Student: The target is the transcription elongation factor GreA from the Microgenomates group: MIMNAKNFDNQVRLITKEGFENLRKKLLKLEDKRPYLVDRLEHARSMGDLAENSEYHSAKEDLEFLDRQIDESREAITHLRVAQNRNDHSRVLLGCRVKVVADDGKQIVFMIVGDYESDPLKGKISYSSPLGKALFEKRVGDKAMVKTPNGIVHYKILAIN

The starting design is a 63-residue minibinder: MSEFKKVIKKLVKLDKKPSSKDVKKEYKKLYNKAVKLYKELKEKGKADEWAQALFQSVPPPPP

Structure prediction before any mutation:
């Protein structure tokens, strides 16, 4: 499932402006490679005996892989909506940095992002993830509860920037 | 912890792909593995706040 429980059935997904621009740049780079692979395939095809031509088969596989990547990127983009930039730091919204304190007293900073921008190892948490949903639209001083298969976890929001 | 982070990274990548029967099946398999690995970390006293946050950063599969 590329979508979590909240985003089933081709629902619109939010993304930051920067995230959308990065996806479009990625798509443009993929599209820029295509003419080279097409030329490579045509060159290999011109050498005859297509059934035994390893360069033809390699070029065909590379082009098919590229086209699949292009199609996946185009499909992802069709389901995105760029979140409005309101400079509203009174609530946890897309693009905000949120400082919380966990049950053990340690402080953590997350950035709330869209699904396609998620990178939990760098602290970028999707607004639709369990943690993101618990924090989204909360205010400083609010408590957030996250249910996991292994128990309930609490956070208190210390700052939103 | 290294194996847990790798599974989380794979789950994040799968969540970005178009939905398909194969992607859904693999996501569920890896999510169940993440649950097991997190439980093992917790039992060994190695489930710190970062491991907790990483686990909470990926959605559970639908029923």
């Amino acid at each position: 499932m590329i979508m979590n429980a909240k985003n089933f059935d081709n629902q619109v997904r939010l993304i930051t402006k920067e995230g959308f621009e990065n996806l479009r740049k990625k798509l443009l780079k993929l599209e820029d490679k295509r003419p080279y692979l097409v030329d490579r395939l045509e060159h290999a095809r011109s050498m005859g005996d297509l059934a035994e031509n390893s360069e033809y088969h390699s070029a065909k596989e590379d082009l098919e892989f590229l086209d699949r990547q292009i199609d996946e990127s185009r499909e992802a983009i069709t389901h995105l909506r760029v979140a409005q930039n309101r400079n509203d730091h009174s609530r946890v919204l897309l693009g905000c940095r949120v400082k919380v304190v966990a049950d053990d007293g340690k402080q953590i900073v997350f950035m709330i992002v869209g699904d396609y921008e998620s990178d939990p190892l760098k602290g970028k948490i999707s607004y639709s993830s369990p943690l993101g949903k618990a924090l989204f639209e909360k205010r400083v001083g609010d408590k957030a509860m996250v249910k996991t298969p292994n128990g309930i976890v609490h956070y208190k929001i210390l700052a939103i920037n | 912890m290294s194996e847990f982070k790798k599974v989380i990274k794979k789950l994040v990548k799968l969540d970005k792909k178009p939905s398909s029967k194969d992607v859904k099946k693999e996501y569920k398999k890896l999510y169940n593995k993440a649950v097991k690995l997190y439980k093992e970390l917790k039992e060994k006293g190695k489930a710190d706040e970062w491991a907790q946050a990483l686990f909470q950063s990926v959605p559970p599969p639908p029923p």

How does it sit on the target?

Tutor: It has three helices and a proline-rich tail, but it cannot be placed reliably on GreA. Structures and outcomes alike are computed here, so each verdict reflects a modelled interface rather than an experiment.

Student: Call the best design so far the parent. What does Phe55Arg do in the binder's third helix?

Tutor: Phe55 has no dependable contacts to start from. The mutation is predicted to be deleterious, and the mutant is also unplaced, so contacts cannot explain why.

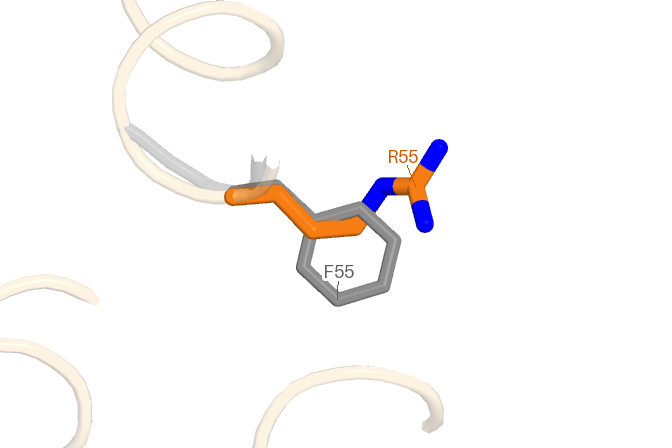
Phe55Arg, with the old side chain gray and the new one orange; target residues, blue elsewhere, are too distant to draw. Each close-up shows one of several predicted models, with close polar atoms joined by dashes; a bond that most other predictions lack is treated as absent in the text.

Student: What about Lys17Asp, in the loop after the first helix?

Tutor: The lysine's partners are unknown, and reversing its charge is predicted to be deleterious. No clear pose emerges to suggest a reason.

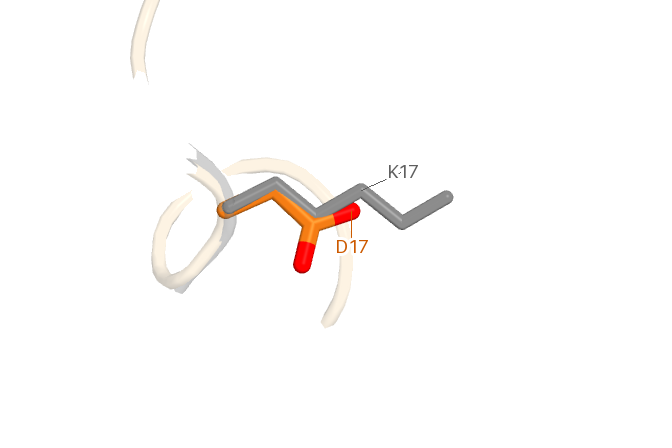
Lys17Asp, with no target residue near enough to draw.

Student: And Ala53Asp, in the third helix?

Tutor: This puts a carboxylate on a small residue with no established contacts. It is predicted to be deleterious. Burying a charge could be costly, but the placement remains too uncertain to tell.

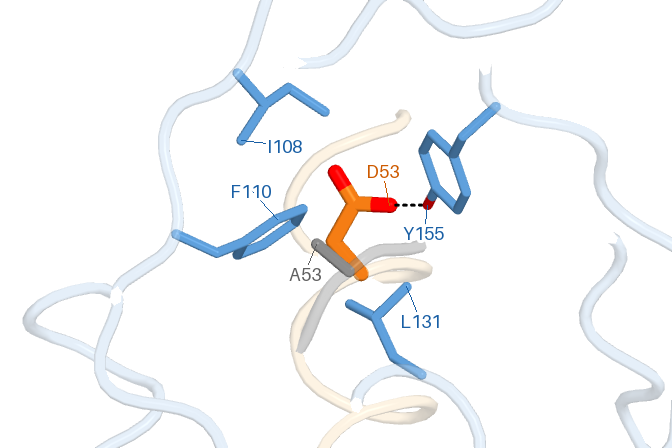
Ala53Asp with target Ile108, Phe110, Leu131 and Tyr155.

Student: What happens with Tyr38Phe, in the second helix?

Tutor: Tyr38, also without known partners, loses its hydroxyl. That is predicted to be beneficial, and this mutant becomes the parent. The binder now has a defined pose, with Phe38 against target Asn150. Perhaps the less polar ring settles more easily there.

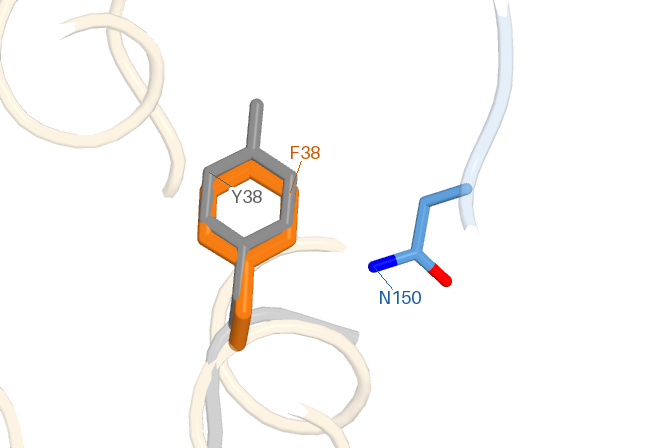
Tyr38Phe beside target Asn150.

Student: How about Ser19Gln + Ser57Asp + Pro62Lys?

Tutor: Ser57, in the third helix, rests on target Pro120, while loop residues Ser19 and Pro62 make no lasting contact. The combination is predicted to be strongly deleterious, and the defined pose disappears. Aspartate may suit that nonpolar neighbour poorly, but no single mutation can be blamed.

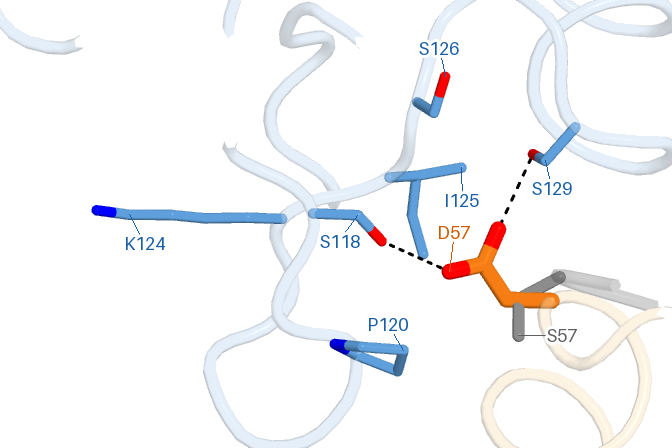
Ser57Asp among target Ser118, Pro120, Ile125 and Ser129.

Student: What if only the tail changes, with Pro62Trp?

Tutor: Pro62 has no consistent partner on the target. Tryptophan there is predicted to be strongly deleterious and leaves the placement uncertain. Proline restricts the backbone, so it may matter by shaping the tail.

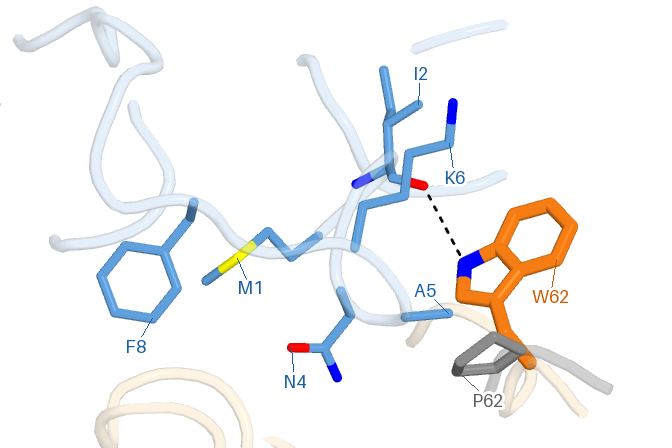
Pro62Trp near target Met1, Ile2 and Phe8.

Student: And Lys24Met, in the second helix?

Tutor: Lys24 makes no persistent target contact in this parent. The mutant is predicted to be deleterious and has no reliable pose. An exposed position might prefer a charge, though the contacts don't settle it.

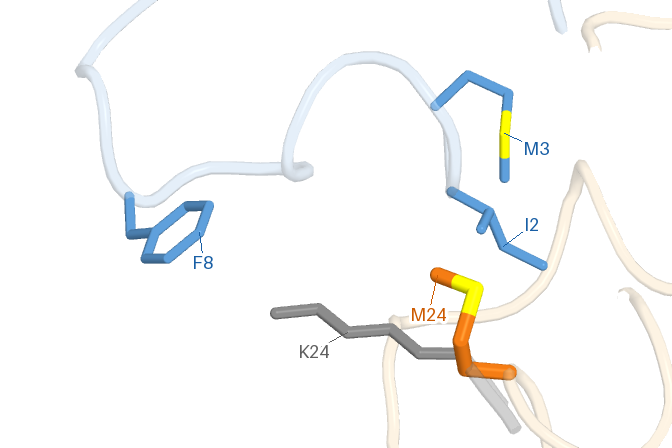
Lys24Met with target Ile2, Met3 and Phe8.

Student: What does Pro61Leu do?

Tutor: It replaces a tail proline that has no regular hold on GreA. The effect is predicted to be deleterious, with the pose again unresolved. Added flexibility is one possible cause.

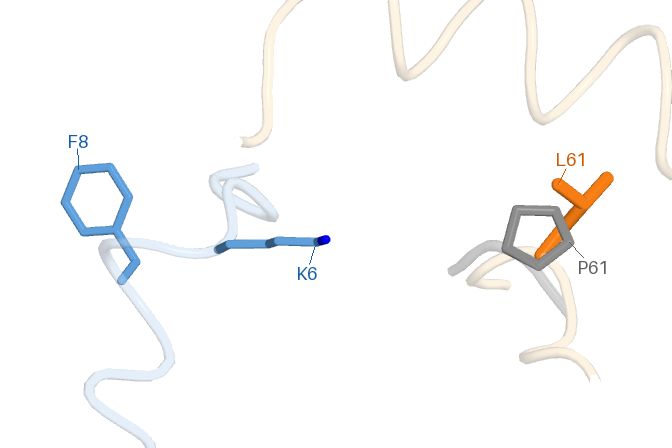
Pro61Leu near target Lys6 and Phe8.

Student: And Ser19Pro, between the first two helices?

Tutor: Ser19 has no stable target partner. Proline is predicted to be beneficial and is carried forward. It only grazes target Met1, but binder Asp15 gains a backbone hydrogen bond with that methionine, and binder Lys16 meets target Ser118. Asp15 also escapes the like charge of target Asp115, while binder Pro59 leaves target Pro130. A stiffer loop may position the end of the first helix more favorably.

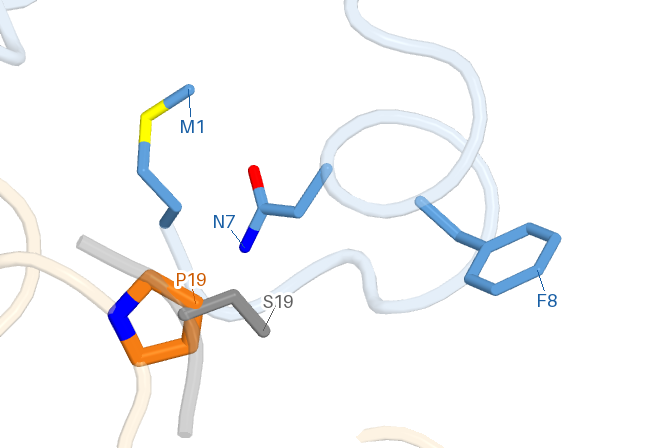
Ser19Pro with target Met1, Asn7 and Phe8.

Student: How does Pro62Gly fare on this parent?

Tutor: Pro62 now brushes target Ile2. Glycine is predicted to be strongly deleterious, and the binder loses its clear placement. Since both a bulky and a tiny replacement fare poorly, proline's rigidity probably matters more than its size.

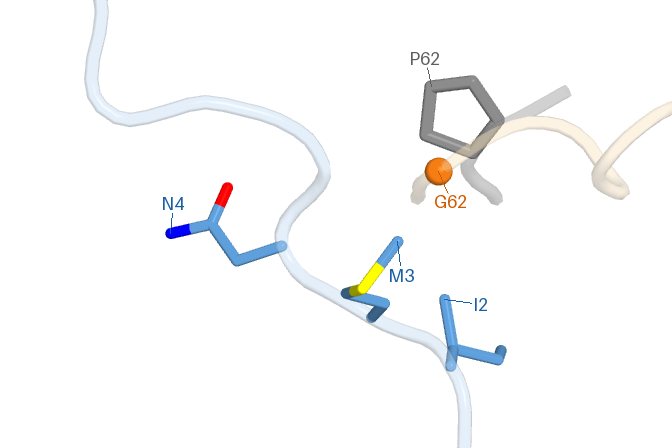
Pro62Gly beside target Ile2, Met3 and Asn4.

Student: What about Lys5Phe + Tyr27Phe + Leu54Met, one in each helix?

Tutor: Lys5 touches target Leu121, Tyr27 touches target Ile2, and Leu54 lies against target Pro120 and Leu121. Together the mutations are predicted to be deleterious. Phe5 and Met54 keep those partners, but Phe27 disengages. Binder Met1 replaces binder Lys9 against target Leu121, and binder Asp15 loses its backbone bond. The losses may outweigh the gain, though the mutations cannot be judged separately.

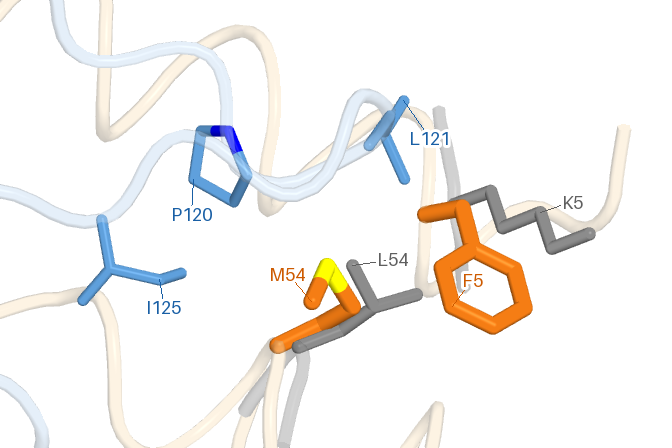
Leu54Met and Lys5Phe with target Pro120, Leu121 and Ile125.

Student: And Ser57Gln by itself?

Tutor: Ser57 sits against target Pro120. Lengthening it is predicted to be strongly deleterious, and no trustworthy pose remains. The site probably has room only for a small side chain, which would also fit the earlier mutant containing Ser57Asp.

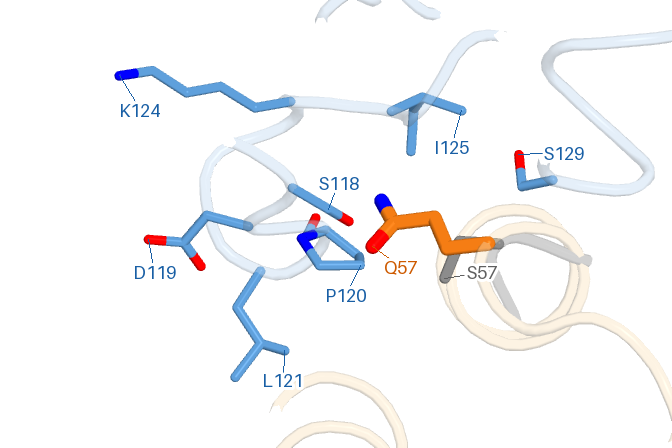
Ser57Gln overlaid on the parent's pose, near target Pro120, Leu121 and Ile125.

Student: What does Asp15Leu do, near the end of the first helix?

Tutor: Asp15 hydrogen-bonds to the backbones of target Met1 and Ile2. The mutation is predicted to be beneficial and joins the parent. Leu15 trades those bonds for contact with target Phe8, and binder Pro59 returns to target Pro130. Nonpolar packing may be worth more here than hydrogen bonds that compete with water.

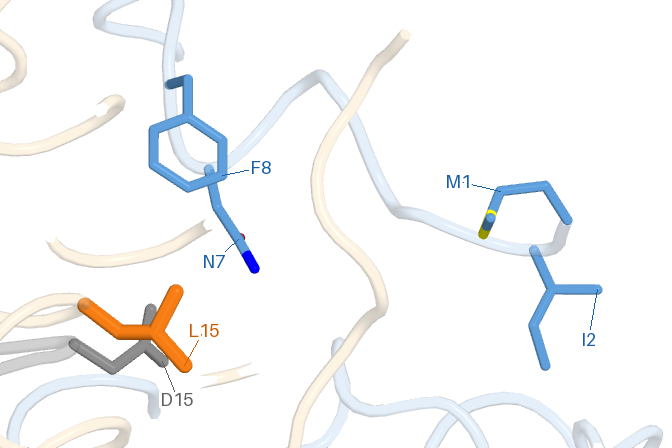
Asp15Leu with target Met1, Ile2, Asn7 and Phe8.

Student: How about Lys5Met + Pro19Leu + Gln56Tyr?

Tutor: Lys5 contacts target Leu121, and Pro19 now meets target Phe8. Gln56, in the third helix, nestles against target Val146, Thr148 and Tyr155, hydrogen-bonding to that tyrosine and, backbone to backbone, to target Leu131. This mutant is predicted to be strongly deleterious. Tyr56 keeps the backbone bond and reaches target Ser129 and Val153, but loses Tyr155, while Met5 disengages. Leu19 adds target Arg13, and binder Lys24 forms a salt bridge with target Asp9. Losing glutamine's side-chain bond may contribute, but that change isn't isolated.

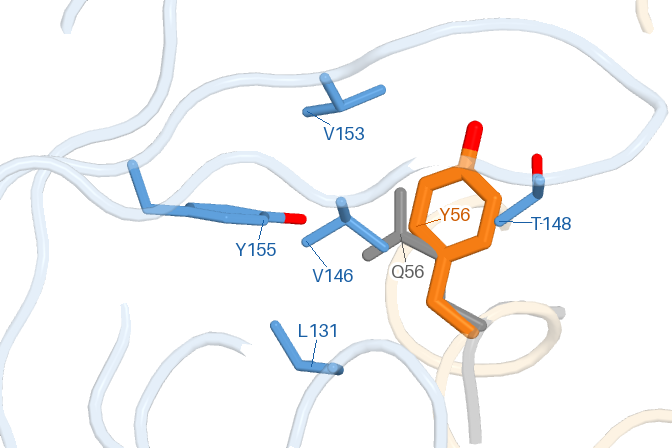
Gln56Tyr among target Leu131, Val146, Thr148, Val153 and Tyr155.

Student: And Lys16Glu, in the first helix?

Tutor: Lys16 lies along target Tyr116 and Ser118, hydrogen-bonding to the serine's backbone. The reversal is predicted to be strongly deleterious, leaving the binder unplaced. Glutamate cannot donate that bond and may be repelled by nearby target Asp115.

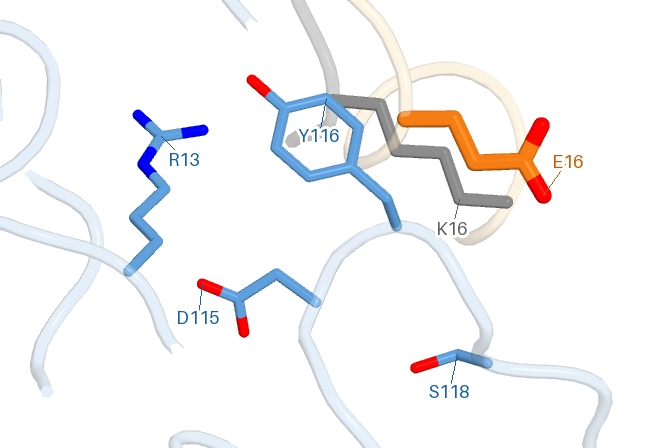
Lys16Glu with target Arg13, Asp115, Tyr116 and Ser118.

Student: What about Val12Ala, one helical turn earlier?

Tutor: Val12 covers target Ser118 and Pro120. Trimming it is predicted to be strongly deleterious. Ala12 retains only Pro120, and among other shifts, binder Lys16 and Gln56 stop packing against target Ser118 and Tyr155, respectively. Valine's branches probably fill space that helps seat the whole binder.

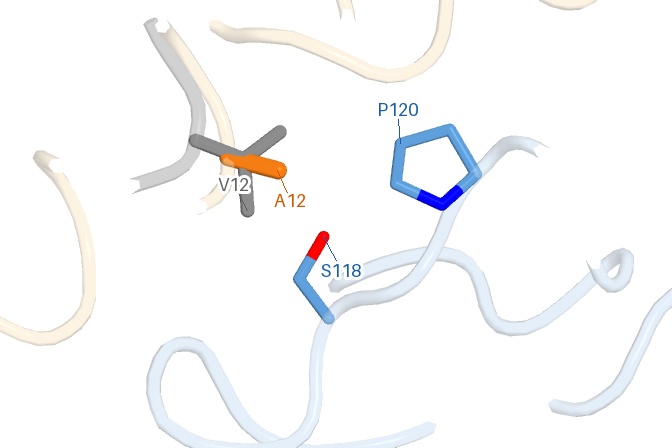
Val12Ala beside target Ser118 and Pro120.

Student: What happens with Pro19Ala?

Tutor: The loop proline leans on target Phe8. Alanine is predicted to be strongly deleterious, and the pose becomes uncertain. With serine also inferior here, proline's ring likely supplies useful stiffness as well as contact.

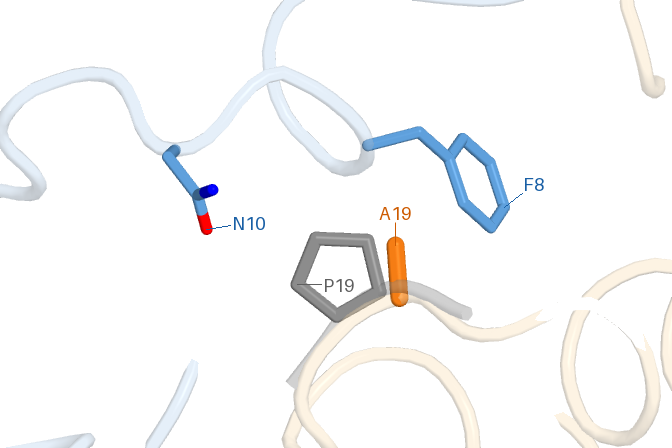
Pro19Ala overlaid on the parent's pose, near target Phe8 and Asn10.

Student: And Ala34Phe + Glu49Gln + Pro60Leu?

Tutor: Ala34, in the second helix, has no lasting target contact. Glu49, in the third, touches target Lys106 and the like-charged Asp104, while Pro60 in the tail skims target Pro130. The combination is predicted to be beneficial, and all three are kept. Gln49 retains both partners without the charge clash and adds target Ala102. Leu60 settles onto target Pro130 and Pro149, while Phe34 still has no steady partner. Relieved repulsion and fuller packing are plausible reasons, but their shares are unknown.

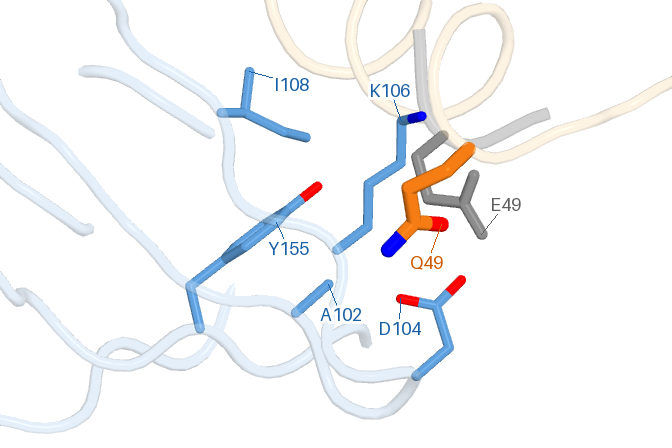
Glu49Gln with target Ala102, Asp104 and Lys106.

Student: Which design is best overall?

Tutor: That mutant, which carries Asp15Leu + Ser19Pro + Ala34Phe + Tyr38Phe + Glu49Gln + Pro60Leu. Relative to the start, the set is predicted to be strongly beneficial, and the interface is modelled with confidence.

Its sequence is: MSEFKKVIKKLVKLLKKPPSKDVKKEYKKLYNKFVKLFKELKEKGKADQWAQALFQSVPLPPP

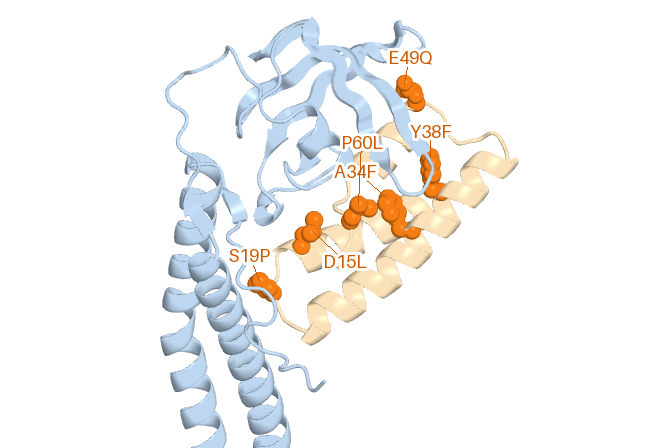
The final complex, with the target pale blue, the binder pale orange and the mutated side chains as orange spheres.

Student: So what does this target want from a binder?

Tutor: The predictions favor close packing around target Pro120 and Leu121, supplied by binder Ile8, Val12, Leu54 and a small Ser57. Binder Trp50 and Ala53 cover target Ile108 and Phe110, while nonpolar binder Phe38, Phe55 and Leu60 gather around target Pro149 and Asn150. Binder Gln56 adds hydrogen bonds to target Leu131 and Tyr155.

Elsewhere on the binder, they favor leucine at 15, lysine at 16 and prolines at 19, 61 and 62, with a neutral residue at 49 supported only in combination. They argue against shrinking Val12, enlarging Ser57, making positions 16, 17 or 53 acidic, putting arginine at 55, or replacing those prolines, even where they hardly touch the target.